User: The target is a dehydratase from Pseudonocardia.

Target sequence: MSGPLRVSGAADLEAAAGKTLGPSPWQTVGPARAEAFAAATGGRTSTGEVAQFLTLSLVPRLLNRVRTVENVRMGVNYGVDGVRFPAAVRVGARVRGRARIVEVKRLPGDAVQVVTRVTVDFEHSAEPACVADLVVRYYFDVEAPSSHAPS

Starting minibinder: MRFAKLDGYKVAVGDIPELGISYFIIAREENGKKKYKILVFKYDEEDDDAILSALPKTVETDDEDEVLKELAELIKEVLKQ

Modelled complex:
């Protein structure tokens, strides 16, 4: 199956923990995106290089390209941790994401907190452009038993 | 949404795939009210890596809930494009 991994509920997330997800398809960071980011944030990339925070901004979307969380009433982005920028990316280079679920924690109120380490790679580099731990809390649809849920 | 501390900044990132939207929010940690820079990207429906628009907004506040309200308004504006 070439599509993203599909998971539903805390047990699926726990079973997927530690496994490598992806990589996503390659995508290009073009000059228009780099300029839009710089203009909006008040920063300026050096000629030919992509801003570090731009590579961070790709993390949630690249994660969603390698993994789909299903049957969710609500997902709340809770933050990012452990952010690193080992190598600079040139404008025009292709990037892609890979991910690993590093923690799944069941919390009060039926929340499931998931920490996923997302790595943004780019072509022809042994070192990634960005590594970040994305923290999301999910609330799943878990009310009815599987055999007789009136729908 | 919660903001994370990163090297003297507060940041939030997110993706809403059903809307074709990503967002990025950053503020420098400083005394008093902070200047939050909000950026919302809208992606092409057929090529979801192609940016159709990128709308910025700056919000000066000491109330993070105001930042979330302004993010929601900016998303609505982007979706009208």
């Amino acid at each position: 199956m070439s599509g993203p991994l599909r998971v539903s509920g805390a047990a699926d997330l726990e079973a997927a923990a530690g496994k490598t997800l992806g990589p996503s398809p390659w995508q290009t960071v073009g000059p228009a995106r780099a300029e839009a980011f710089a203009a909006a944030t008040g920063g300026r990339t050096s000629t030919g290089e992509v801003a570090q925070f731009l590579t961070l901004s790709l993390v949630p979307r690249l994660l969603n390209r390698v993994r789909t969380v299903e049957n969710v009433r609500m997902g709340v982005n809770y933050g990012v941790d452990g952010v690193r920028f080992p190598a600079a990316v040139r404008v025009g280079a292709r990037v892609r994401g890979r991910a690993r679920i590093v923690e799944v924690k069941r919390l009060p109120g039926d929340a499931v907190q998931v920490v996923t380490r997302v790595t943004v790679d780019f072509e022809h580099s042994a070192e990634p452009a960005c590594v970040a731990d994305l923290v999301v809390r999910y609330y799943f649809d878990v009310e009815a038993p599987s055999s007789h849920a009136p729908s | 949404m919660r903001f994370a501390k990163l090297d003297g900044y507060k940041v939030a990132v997110g993706d809403i795939p059903e809307l074709g939207i990503s967002y990025f929010i950053i503020a420098r940690e400083e005394n008093g009210k902070k200047k939050y820079k909000i950026l919302v990207f809208k992606y092409d429906e057929e090529d979801d890596d192609a940016i159709l628009s990128a709308l910025p907004k700056t919000v000066e506040t000491d109330d993070e809930d105001e930042v979330l309200k302004e993010l929601a308004e900016l998303i609505k504006e982007v979706l009208k494009q």

Reply: All structures and binding effects discussed here are predicted by computation, not measured.

User: What does binder substitution P56->H do in the first trial?

Reply: Predicted affinity is about unchanged. Histidine rests against target A40 just as proline does, and the starting design remains the running best.

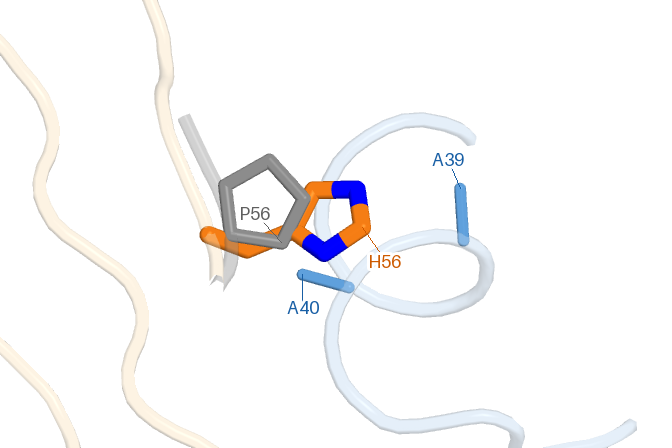
P56->H beside target A39 and A40, with the old side chain gray, the new one orange and target residues blue. In every panel, a dashed line is a polar contact in that particular model; the discussion ignores those that don't recur across predictions.

User: What about V13->F/G14->S/F24->V?

Reply: This scores far below the running best. F13 reaches target V80 and L134, and S14 hydrogen-bonds to target N77, but V24 loses phenylalanine's contacts with target T41 and F53. Binder Y43 also loses its hydrogen bond to target R33. Removing the ring at 24 may leave a hollow, though no substitution is isolated.

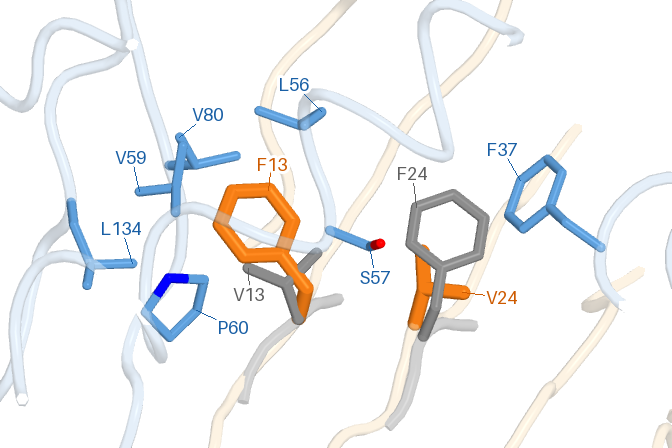
V13->F and F24->V among target F37, L56, S57, P60, V80 and L134.

User: And D48->Q?

Reply: It is computed to be roughly neutral and is not kept. The loop aspartate forms salt bridges with target R61 and R65, which glutamine only grazes, so those charge pairs seem to add little.

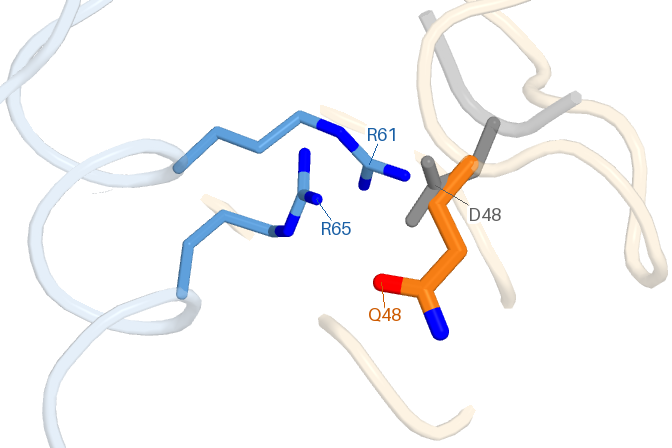
D48->Q with target R61 and R65.

User: How does Y9->L fare?

Reply: The design is predicted to bind much more weakly. Both side chains touch target F53, so the contacts alone don't explain it. Tyrosine's flat ring may fit that phenylalanine better than branched leucine.

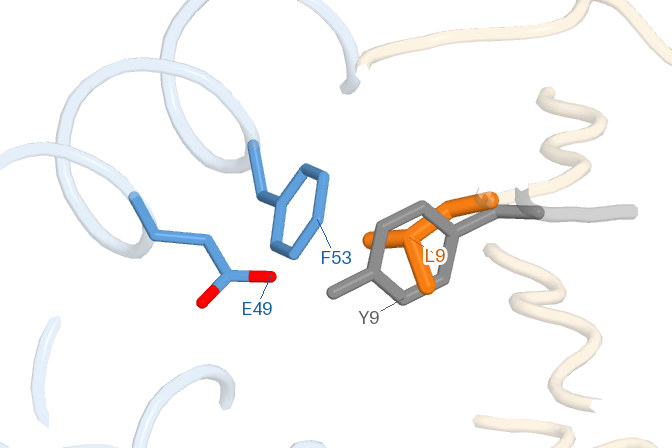
Y9->L near target E49 and F53.

User: What happens with D49->S?

Reply: Predicted affinity is higher, and this becomes the running best. Either loop residue lies against target Q27, leaving the cause unclear. A small, neutral side chain may be cheaper to shield from water there.

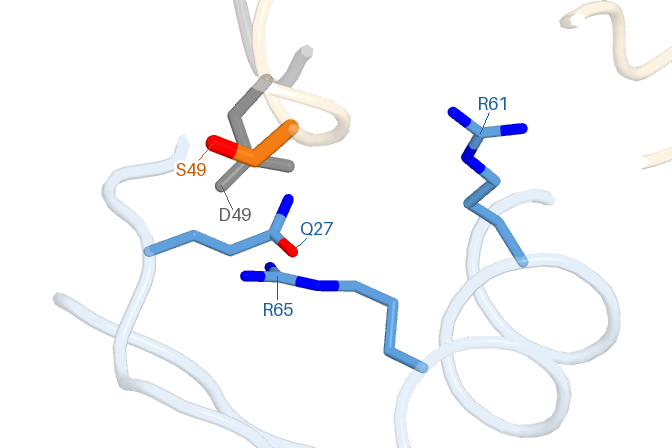
D49->S with target Q27, R61 and R65.

User: And V11->A?

Reply: It is computed to be strongly unfavorable. Valine, on the binder's second strand, presses against target F53, whereas alanine only brushes target L56 and V80. Binder F24 also loses contact with target T41. Alanine is probably too small to fill this hydrophobic space.

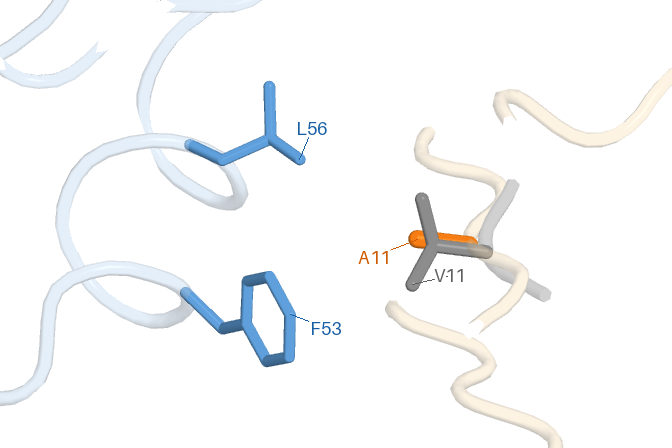
V11->A beside target F53 and L56.

User: What does L6->K/P17->F/Y43->H do?

Reply: It scores below the running best. K6 adds contact with target F85 and a hydrogen bond to the target's V83 backbone, while F17 lies across target R61, N64 and R65. H43, however, lacks tyrosine's hydrogen bond to target R33. That loss may matter, but this trial cannot separate the substitutions.

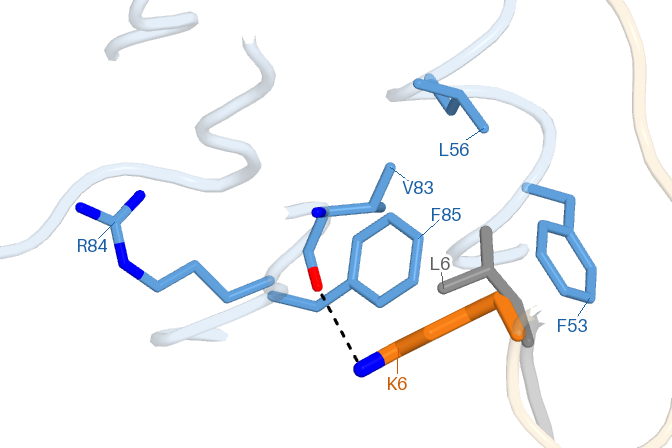
L6->K among target F53, V83 and F85.

User: What about Y9->I?

Reply: Predicted affinity is far lower. Like leucine, isoleucine still meets target F53, suggesting that hydrophobic contact alone cannot replace tyrosine's shape or hydroxyl.

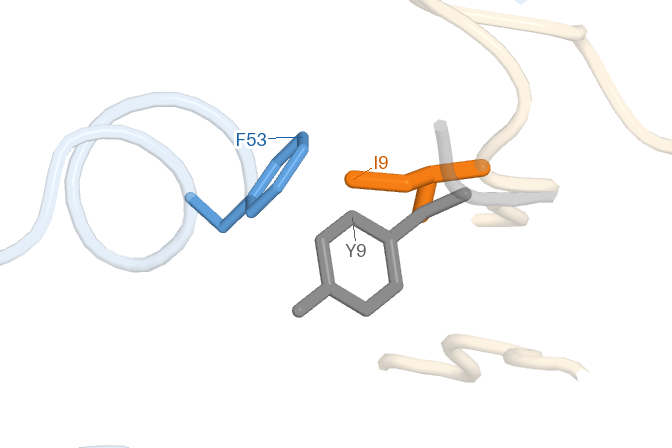
Y9->I beside target F53.

User: And A27->G?

Reply: It scores about level with the running best and is not kept. Neither residue at this third-strand position makes lasting contact with the target.

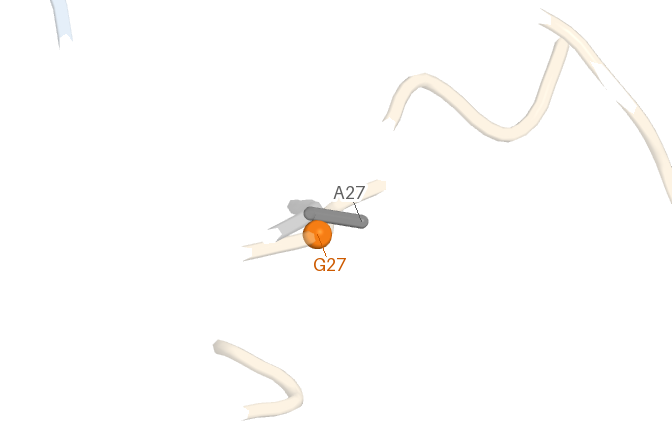
A27->G, with no target residue near enough to draw.

User: How does L6->V compare?

Reply: Predicted binding is essentially the same, so leucine stays. Valine preserves the first strand's contacts with target F53 and V83, so a somewhat shorter hydrophobic side chain appears sufficient.

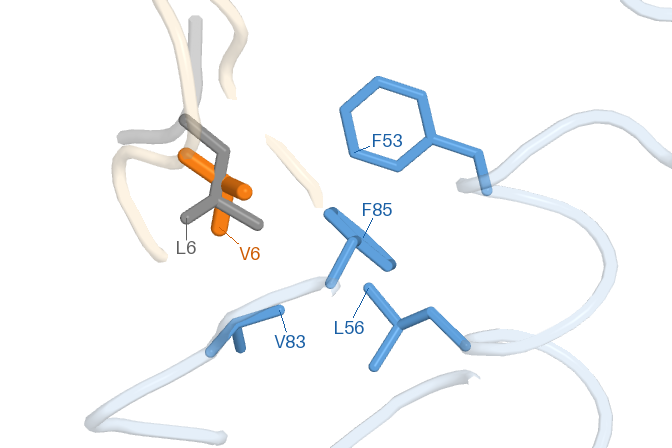
L6->V with target F53, L56, V83 and F85.

User: What comes of A12->F/F41->W/P56->H?

Reply: The design is predicted to bind more tightly, and all three substitutions join S49 in the running best. F12 settles against target N77 and G79, where alanine has no stable contact. W41 meets target S57, whereas phenylalanine only skims target R33 and F37. H56 stays on target A40. Elsewhere, binder L39 gains target T41, and binder D15 loses its salt bridge to target R61. Since P56->H alone is neutral in the starting design, the larger aromatic side chains are the likelier contributors, though neither is isolated.

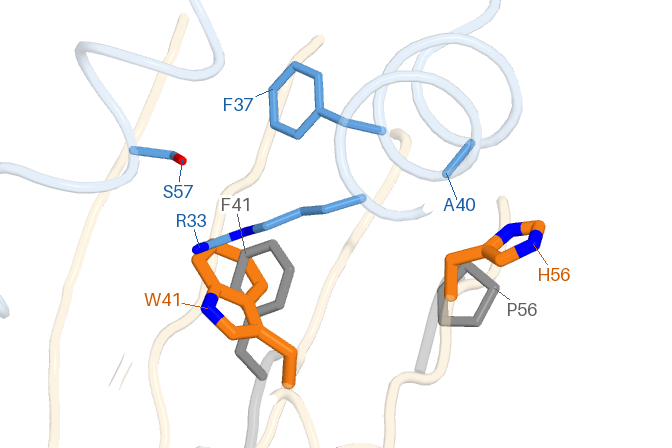
F41->W and P56->H with target R33, F37, A40 and S57.

User: And K37->L?

Reply: This is computed to be unfavorable. Leucine still touches target T41, but binder F24 and L39 both lose that residue. Lysine hydrogen-bonds to the T41 backbone in some models, so its long, polar side chain may help seat this region.

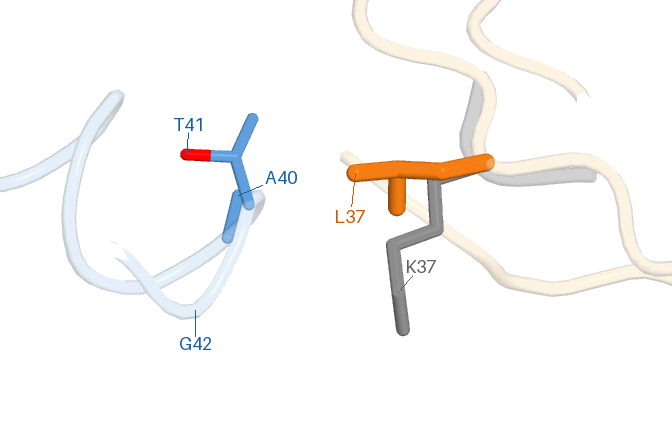
K37->L beside target A40, T41 and G42.

User: What about Y9->W/I26->V/W41->F?

Reply: It scores far below the running best. W9 and V26 both retain target F53, but the shorter V26 loses target T41, and F41 trades target S57 for A36 and F37. Position 9 is a plausible cause given its earlier sensitivity, but any of the three could contribute.

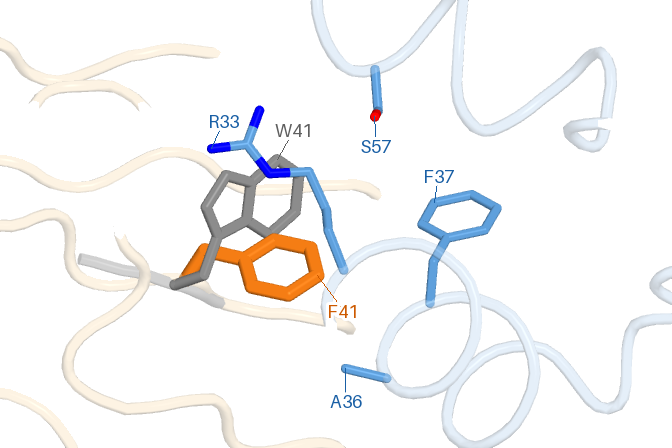
W41->F among target R33, A36, F37 and S57.

User: What does L6->K do alone?

Reply: Predicted affinity hardly moves, and leucine stays. Lysine keeps target F53 and V83, presumably through its hydrocarbon stem, and again adds target F85 and the V83 backbone hydrogen bond. This points toward P17->F or Y43->H in the earlier combination, although the background now differs.

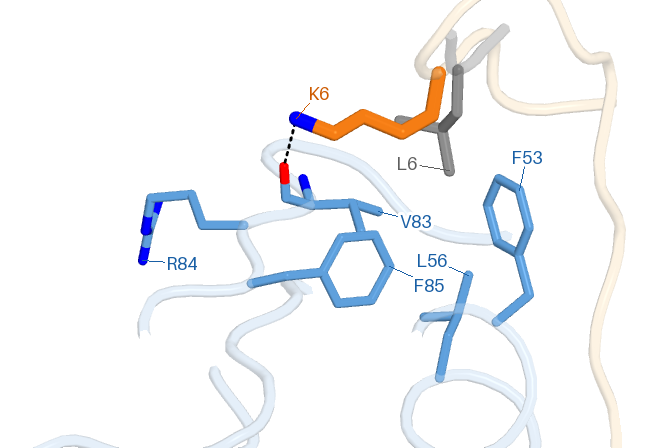
L6->K near target F53, V83, R84 and F85.

User: And L6->G?

Reply: The binder is predicted to bind far more weakly. Glycine gives up target F53 and V83. Nearby, binder A4 loses target V80, and binder R2 loses its hydrogen bond to the target's Y78 backbone. Leucine, valine and lysine all supply hydrocarbon here, which probably anchors the strand; glycine supplies none and adds flexibility.

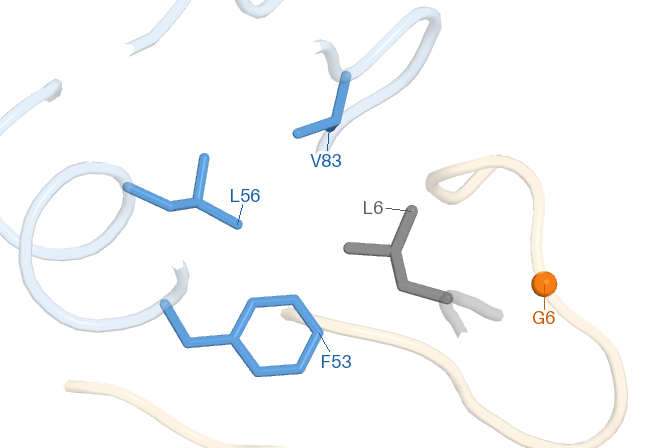
L6->G with target F53, L56 and V83.

User: How does F24->M/L39->Q/S49->L fare?

Reply: Predicted affinity is much lower. M24 picks up target L56, but both it and Q39 lose target T41. In the running best, S49 now hydrogen-bonds to the target's T28 backbone, while L49 just leans on target Q27. Losing a ring, placing an amide against hydrophobic surface and removing that bond could each be costly.

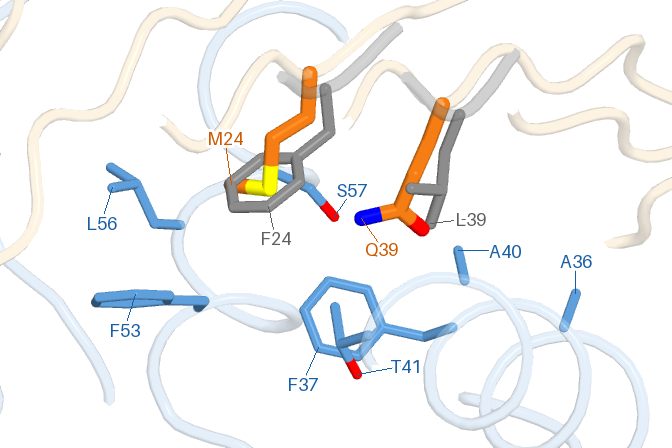
F24->M and L39->Q among target F37, A40, T41, F53, L56 and S57.

User: What about Y9->F/D15->S/L39->Y?

Reply: The combination is computed to be highly unfavorable. F9 no longer holds target F53, nor does binder F24. S15 keeps the hydrogen bond to target N64 but loses target P60 and R61, and Y39 loses target F37. Tyrosine's hydroxyl may help position residue 9, but the losses are too widespread to assign.

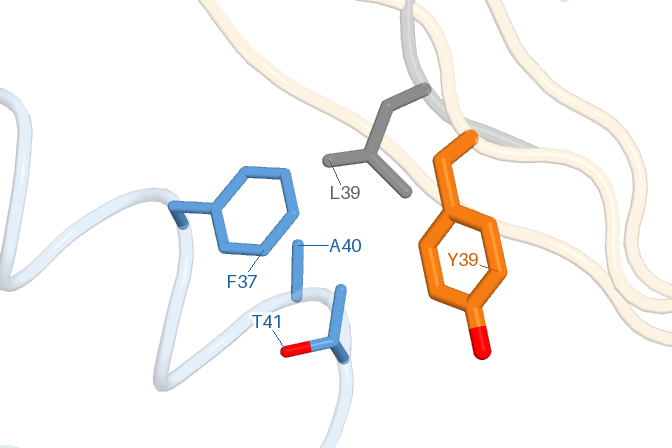
L39->Y beside target F37, A40 and T41.

User: And S22->D/I51->D/H56->W?

Reply: It scores below the running best. Both aspartates form salt bridges with target R33 and R61, where serine only grazes R61 and isoleucine rests on R33. W56 extends to target A39. Meanwhile, binder F24 and I26 lose target T41. The new charge pairs may not repay that loss and the cost of crowding acids together.

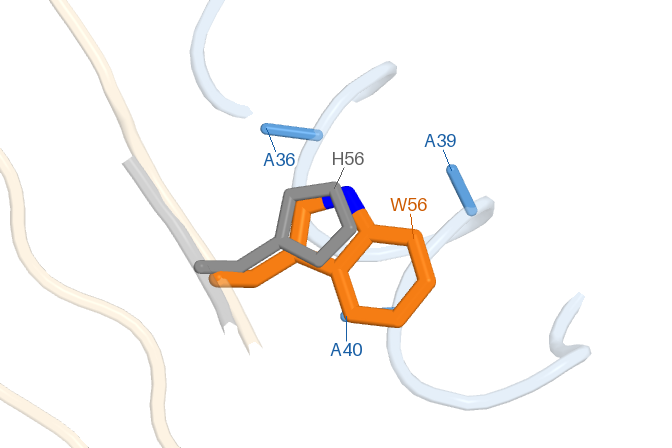
H56->W with target A36, A39 and A40.

User: Which design is best overall?

Reply: The one carrying A12->F/F41->W/D49->S/P56->H, which is predicted to bind far more tightly than the start, with a confidently modelled interface.

Final sequence: MRFAKLDGYKVFVGDIPELGISYFIIAREENGKKKYKILVWKYDEEDDSAILSALHKTVETDDEDEVLKELAELIKEVLKQ

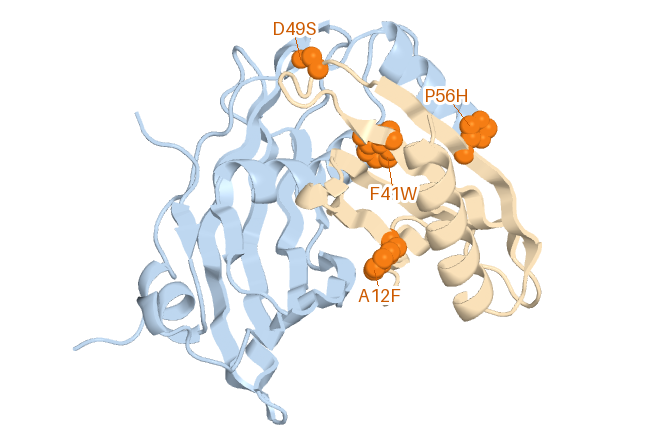
The whole final complex, with the target pale blue, the binder pale orange and side chains differing from the start as orange spheres.

User: What does this target want from a binder?

Reply: The predictions favor close hydrophobic packing around target F53. The clearest evidence supports binder Y9, V11 and a side chain with some hydrocarbon length at 6. Combined trials also suggest keeping F24, I26 and L39 against the target helix bearing F37 and T41, with F12 near target N77 and W41 against target S57.

Among polar positions, they favor serine over aspartate at 49 and lysine over leucine at 37, while 48 and 56 each tolerate the single substitution tried. They disfavor aliphatic replacements at 9, alanine at 11 and glycine at 6. Salt bridges to the target's arginines show no clear predicted benefit, so they appear a poor trade for hydrophobic packing.